The target is a gamma-glutamylcyclotransferase AIG2-like domain-containing protein from Mucilaginibacter.

Target sequence: MEYLFVYGTLLKHFNHKARQPVEEHLQFISNATVKGALYDLGNYPGYVEKEPGEVKGEIYLISEIDKVFEVLDVYEGLFNDDPEYIRNKIAVQLPGGEEIESWIYTFRQQLRPEHKRIIDGDYIAYVNKG

Starting minibinder: QREFESENFRGLLLRFQVLRREGGKPRRYTLMVFVEFDNDGEVLSEVIFLPPNFKKDDLSEEDLEEIRRKVDEAIEEWQR

Predicted complex (target, then binder):
């Protein structure tokens, strides 16, 4: 079983077109959280693992993992020169208190002064407040 | 390039590598074009997926012309 945790532009709420080629291979499981921090990187957020905090998101069951990541890895820029994200595994907390291992896109460049922390770890709420 | 098919949609996924000048050096970016077809085989949509921190204006006229040409060729081949 392979899972994907999303916290930004790939959240269902935004209905980003990058989901369109892979939507049939992503089964929504639950809202969930991960430990760490969330930053505003300009027009999209980045997750930073080794900071205190909590990031809210959605966890999906993946079928056809190679197809899903062929699309999403390109969308997230992993094959660019000097990529901003890596894809790694992390523990995700489910509403019942269980943890599962999930894939996540983690920001891996140096944070800059213009990168503002999203204090509540909630990108939907952040975008809605402006 | 790759083809995607689902119960209600058929599509083509095309990858392109393009260059953007950053501080006097070119950097390579990979972008993707997804073409959807309706059930009659007509183009329903074309979407360019740009990587983070990359704008459509960063594409040169030559890049756009090459992308258009390659996409058109792929569509024609798919519709044969």
């Amino acid at each position: 079983m392979e899972y994907l945790f999303v916290y930004g532009t790939l959240l269902k709420h935004f209905n980003h077109k990058a989901r369109q080629p892979v939507e049939e291979h992503l089964q929504f499981i639950s809202n969930a959280t991960v430990k760490g921090a969330l930053y505003d990187l300009g027009n999209y957020p980045g997750y930073v693992e080794k900071e205190p905090g909590e990031v809210k998101g959605e966890i999906y069951l993946i079928s056809e993992i190679d197809k899903v990541f062929e699309v999403l890895d390109v969308y997230e820029g992993l094959f660019n020169d000097d990529p901003e994200y890596i894809r790694n595994k992390i523990a995700v907390q489910l509403p019942g208190g269980e943890e599962i291992e999930s894939w996540i896109y983690t920001f891996r460049q140096q944070l800059r002064p213009e990168h503002k922390r999203i204090i509540d770890g909630d990108y939907i709420a952040y975008v809605n407040k402006g | 390039q790759r083809e995607f098919e689902s119960e209600n949609f058929r599509g083509l996924l095309l990858r392109f590598q393009v260059l953007r000048r950053e501080g006097g050096k070119p950097r390579r970016y990979t972008l993707m074009v997804f073409v959807e077809f309706d059930n009659d085989g007509e183009v329903l949509s074309e979407v360019i997926f740009l990587p983070p921190n990359f704008k459509k204006d960063d594409l040169s006229e030559e890049d756009l012309e090459e992308i258009r040409r390659k996409v058109d060729e792929a569509i024609e081949e798919w519709q044969r």

Every structure here is computed, and every verdict on binding comes from a prediction about the interface, not a measurement.

## Tyr29 to Arg

The starting design is our baseline, the design to beat. Its Tyr29, on the third strand, rests against Asn80 in a target loop. Mutating it to Arg is predicted to impair binding, and the variant has no reliable docked position. A flat ring probably suits this spot better than a flexible, charged chain, even with the target's Asp81 and Asp82 nearby.

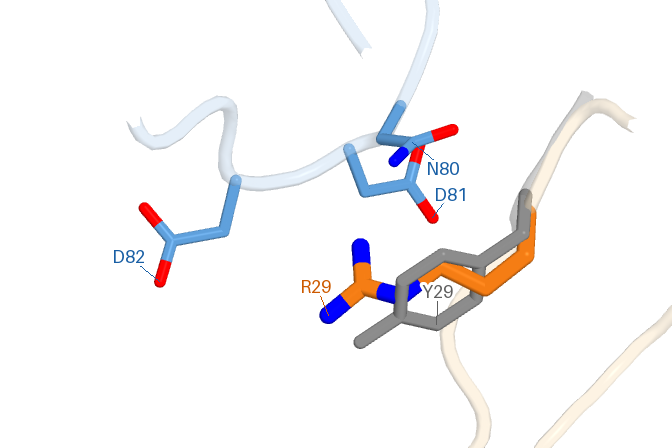
Tyr29 to Arg near the target's Asn80, Asp81 and Asp82, with the old side chain in gray, the new one in orange and target residues in blue. These views use one predicted model apiece and draw its polar contacts as dashes; a bond that most other predictions lack is treated as absent in the text.

## Phe49 to Gln

On the binder's fourth strand, Phe49 lies against the target's Lys17, Ala18 and Pro21. With Gln in its place, the modelled interaction gets weaker. No convincing complex emerges, likely because a polar amide is a poor partner for the nonpolar surfaces of alanine and proline.

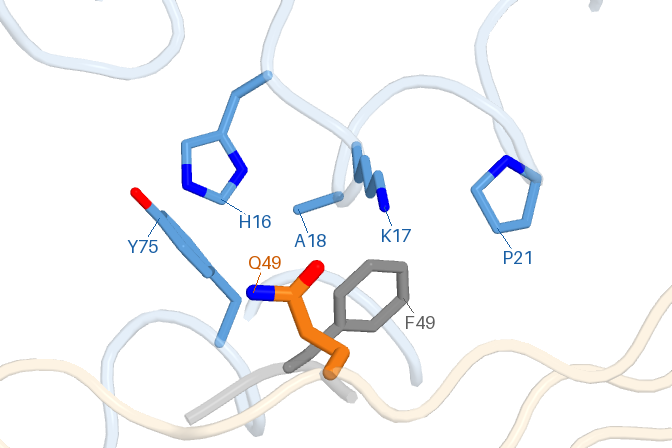
Phe49 to Gln, with the target's Lys17, Ala18, Pro21 and Tyr75.

## Glu5 to Asp and Glu36 to Trp

Glu5, on the binder's first strand, only grazes the target's Glu24, and Glu36, on the third, has no consistent partner. The variant with Asp and Trp at these positions is predicted to bind more weakly. Its placement is uncertain, and the old contacts don't reveal which mutation matters or why.

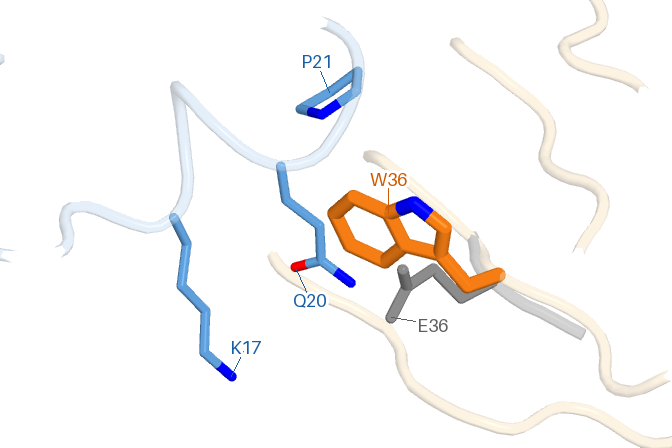
Glu36 to Trp, overlaid on the baseline pose near the target's Lys17, Gln20 and Pro21.

## Phe34 to Trp

The binder's Phe34 reaches from the third strand to the target's Gln20 and Pro21. Enlarging it to Trp leaves predicted binding about the same, so Phe stays. Trp keeps the Pro21 contact but loses Gln20, which suggests that covering the proline is the main job here.

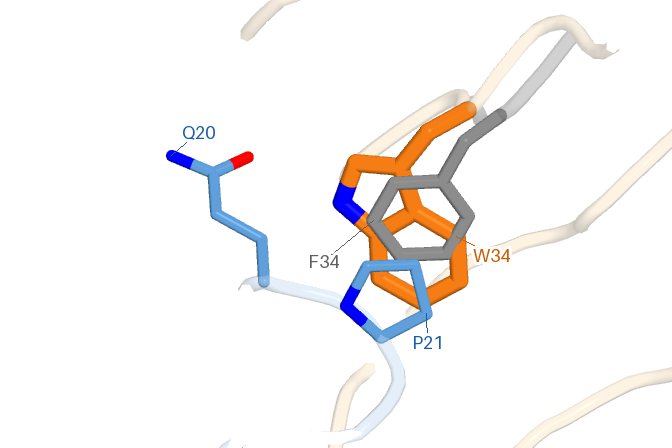
Phe34 to Trp beside the target's Gln20 and Pro21.

## Arg28 to Tyr and Leu31 to Asp

Both mutations fall on the binder's third strand. Arg28 holds the target's Asp81 through backbone hydrogen bonds and a salt bridge, while Leu31 just brushes the target's Val74. With Tyr and Asp in their places, the predicted effect is negative, and the binder finds no dependable pose. Tyr cannot form the salt bridge, and Asp is a poor strand former, so either could be responsible.

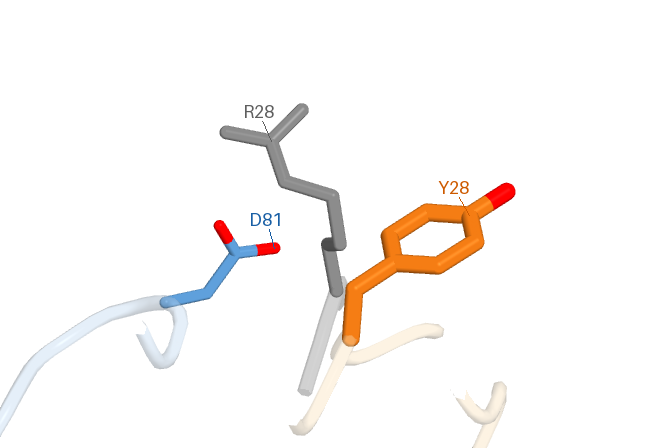
Arg28 to Tyr next to the target's Asp81.

## Glu36 to Met

This time the binder's Glu36, which has no regular contact with the target, changes alone. Met is predicted to impair binding, leaving the docking unresolved. Both variants that put a hydrophobic residue here have fared worse, so the glutamate may help through long-range charge or the binder's own fold. Direct contacts offer no explanation.

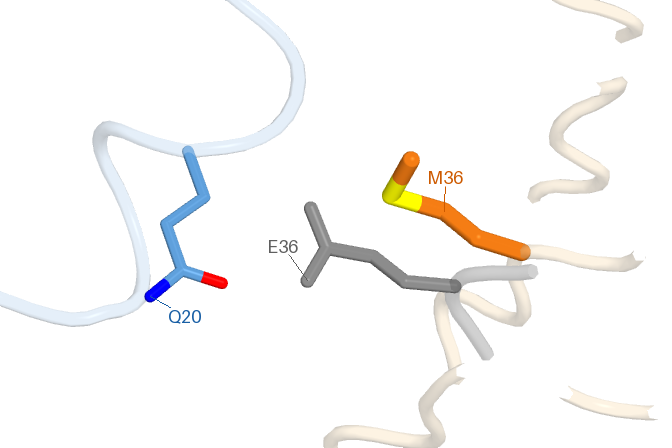
Glu36 to Met near the target's Gln20.

## Arg28 to Asp and Phe49 to Pro

This variant puts Asp in place of the binder's Arg28, which pairs with the target's Asp81, and Pro in place of Phe49, which covers the target's Lys17, Ala18 and Pro21. It is predicted to bind more weakly, with no trustworthy pose. Asp would face a like charge, and Pro lacks the backbone NH that strands use for pairing. Both are plausible causes, and this variant can't separate them.

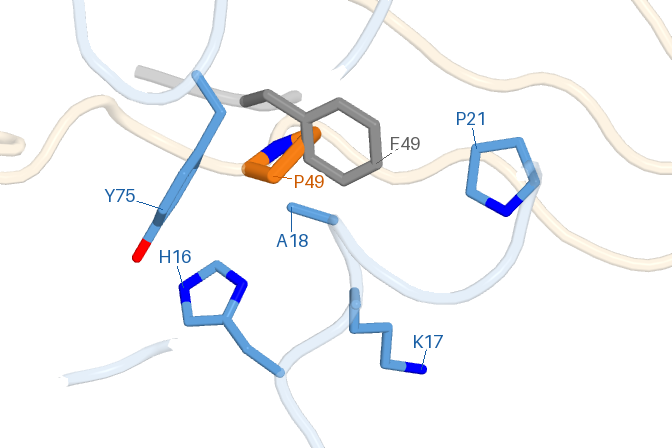
Phe49 to Pro, with the target's Lys17, Ala18, Pro21 and Tyr75.

## Pro52 to Lys

In the loop after the binder's fourth strand, Pro52 nestles against the target's Tyr44, Glu76 and Tyr85. Swapping it for Lys is predicted to improve binding, and this variant becomes the baseline.

Lys52 keeps those neighbors, adds a salt bridge to Glu76, and both touches the target's Tyr75 and hydrogen-bonds to it backbone to backbone. Lysine seems well matched to the site: its carbon chain can lie along tyrosine rings, its tip complements the glutamate, and it has the backbone NH that proline lacks.

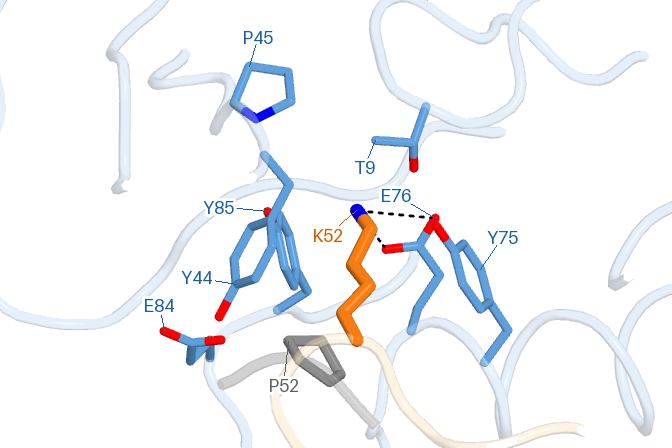
Pro52 to Lys among the target's Tyr44, Tyr75, Glu76 and Tyr85.

## Leu13 to Phe and Val47 to Asp

Leu13, on the binder's second strand, scarcely reaches the target's Val71, while Val47, on the fourth, leans on the target's Lys17. They become Phe and Asp, respectively. The modelled interaction gets much stronger, and both mutations enter the baseline.

Phe13 now sits against the target's Pro21 and Val71, and Asp47 forms a salt bridge with Lys17. Elsewhere, the binder's Arg15 settles on the target's Phe79, Arg28 adds packing against Asp81, and Thr30 trades its contact with Val74 for a hydrogen bond to the Phe79 backbone. Filling a hydrophobic gap and pairing a charge could each help, but neither mutation is tested alone.

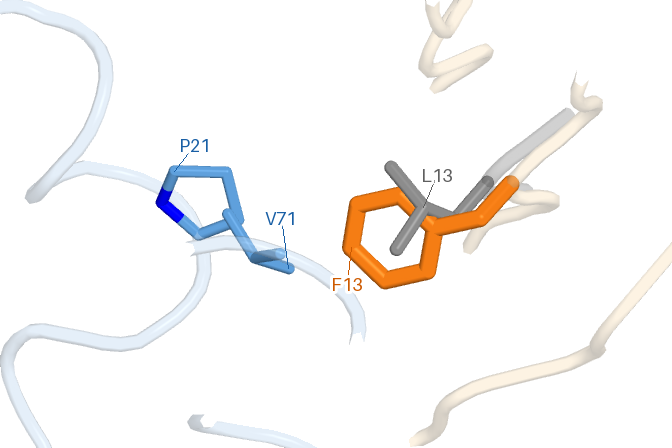
Leu13 to Phe beside the target's Pro21 and Val71.

## Phe4 to Tyr

In the current baseline, Phe4 on the binder's first strand touches the target's Lys67. Mutating it to Tyr makes little difference to predicted binding and is not kept. The new ring has no lasting contact with the target, so the one it gives up is probably minor.

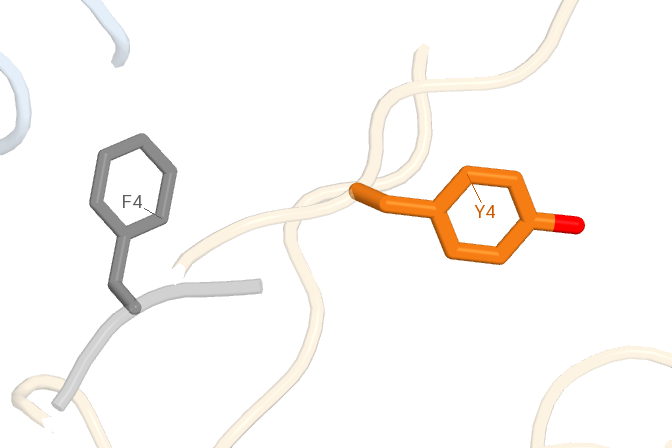
Phe4 to Tyr, with the baseline binder overlaid on the variant's pose and no target residue close enough to draw.

## Glu5 to Gln

Next door, the binder's Glu5 now has a backbone hydrogen bond to the target's Lys67. With Gln here, the predicted effect is neutral, and the baseline stands. That bond disappears, as do the binder's Phe4 contact with Lys67 and its Arg2 salt bridge to the target's Glu70. The binder's N-terminal stretch appears to contribute little.

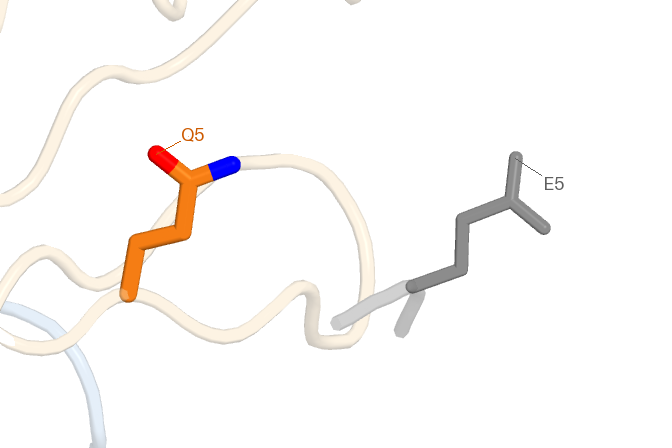
Glu5 to Gln, with the baseline binder overlaid on the variant's pose and no target residue within drawing range.

## Phe49 to Ile

The binder's Phe49, still against the target's Lys17, Ala18 and Pro21, now becomes Ile. This variant is predicted to bind more tightly and takes over as the baseline.

Ile49 keeps Ala18 and picks up the target's Tyr75, letting go of Lys17 and Pro21. The N-terminal contacts of the binder's Arg2 with Glu70 and Phe4 with Lys67 drop away too. Alongside the Gln and Pro variants, this suggests that the site suits a hydrophobic, strand-friendly residue. Branched Ile may simply fit better than a ring, especially with the binder's Phe13 now covering Pro21.

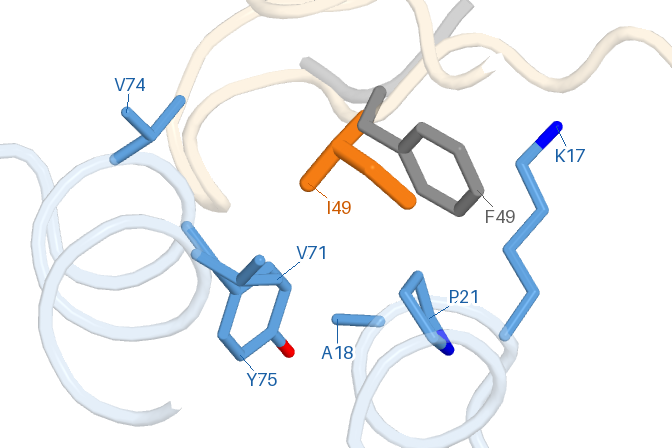
Phe49 to Ile, with the target's Lys17, Ala18, Pro21 and Tyr75.

## Glu7 to Pro

Glu7 sits in a binder loop and makes no persistent contact with the target. Replacing it with Pro is predicted to impair binding, so the mutation is dropped. Pro doesn't engage the target either, but the binder's Phe34 loses the target's Pro21, while Arg2 regains its salt bridge to Glu70. A stiffer loop may shift how the sheet sits on the target.

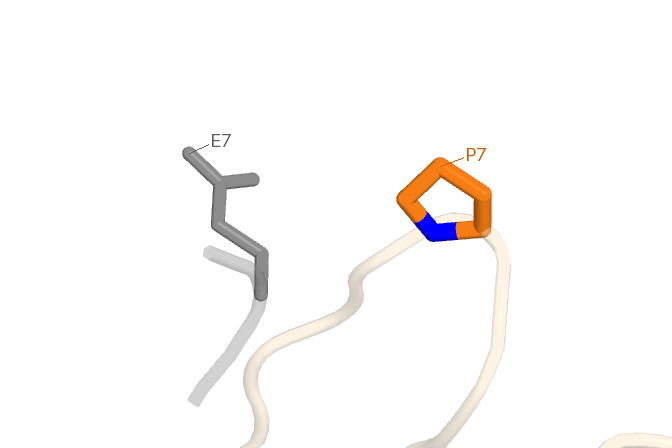
Glu7 to Pro, with the baseline binder overlaid on the variant's pose and no target residue near enough to show.

## Asp57 to Glu

Asp57 is another binder loop residue without a steady partner on the target. Lengthening it to Glu leaves the modelled interaction essentially unchanged, and Asp remains. Glu finds no partner either, as one might expect when the same charge stays outside the interface.

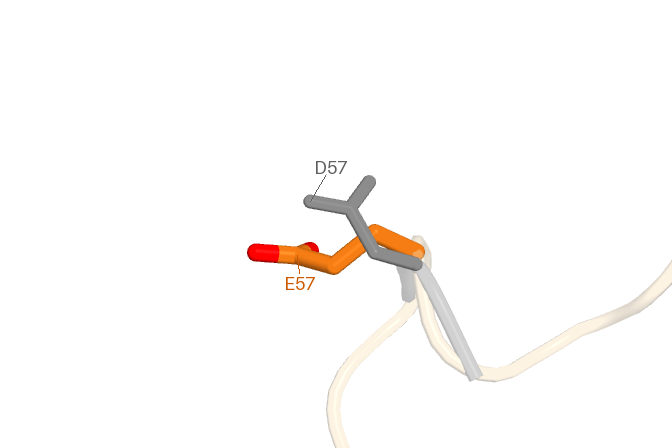
Asp57 to Glu, with no target residue close enough to draw.

## Arg15 to Lys

From the binder's second strand, Arg15 forms a salt bridge with the target's Glu70 and lies against its Phe79. The Lys variant is predicted to bind about as well, so the baseline keeps Arg. Lys15 preserves the salt bridge and rests against Glu70, but no longer meets Phe79. The positive charge likely matters more than the shape of the group carrying it.

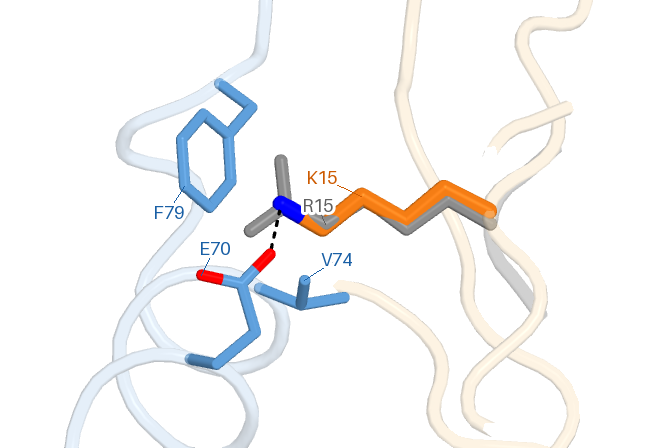
Arg15 to Lys near the target's Glu70, Val74 and Phe79.

## Phe34 to Tyr

The binder's Phe34, which now touches only the target's Pro21, changes to Tyr. Predicted binding holds level, and the mutation is not carried forward. Tyr34 makes the same contact, and together with the Trp variant it suggests that any of these aromatic rings can cover the proline.

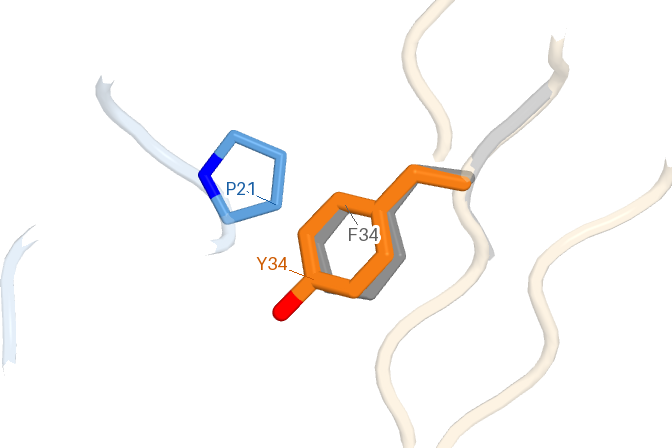
Phe34 to Tyr beside the target's Pro21.

## The final design

The best design carries Leu13 to Phe, Val47 to Asp, Phe49 to Ile and Pro52 to Lys. It has a confidently modelled interface and is predicted to bind far more tightly than the starting design.

Final sequence: QREFESENFRGLFLRFQVLRREGGKPRRYTLMVFVEFDNDGEVLSEDIILPKNFKKDDLSEEDLEEIRRKVDEAIEEWQR

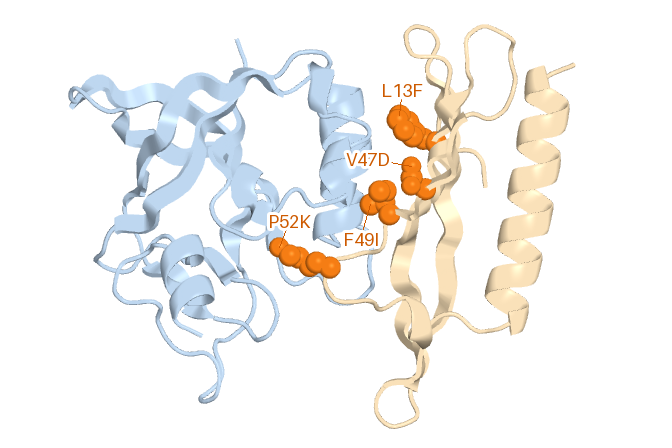
The final complex, with the target in pale blue, the binder in pale orange and side chains that differ from the start as orange spheres.

## What this target wants

The predictions favor a binder sheet that lays hydrophobic side chains across the target's helices. Phe13 covers the target's Pro21, Lys67 and Val71, Met32 meets Val71 and Val74, and Ile49 fits against Ala18 and Tyr75. Binder position 34 accepts Phe, Tyr or Trp over Pro21.

Around that core, they favor positive charges facing the target's acids: Lys52 at Glu76 among the tyrosines, Arg28 at Asp81, and Arg or Lys at position 15 opposite Glu70. The binder's Tyr29, Thr30 and Asn53 help hold the target loop running from Phe79 to Glu84. Asp47 arrives with the largest predicted gain, but its own role is uncertain: its salt bridge is absent from the final model, where the target's Lys17 bonds to the backbone of the binder's Ile48.

The predictions argue against Gln at binder position 49, Arg at 29, Pro at 7 and hydrophobic replacements for Glu36. Variants that remove Arg28 also fare worse, though always alongside another mutation. Conservative swaps at positions 4, 5 and 57 offer no predicted gain.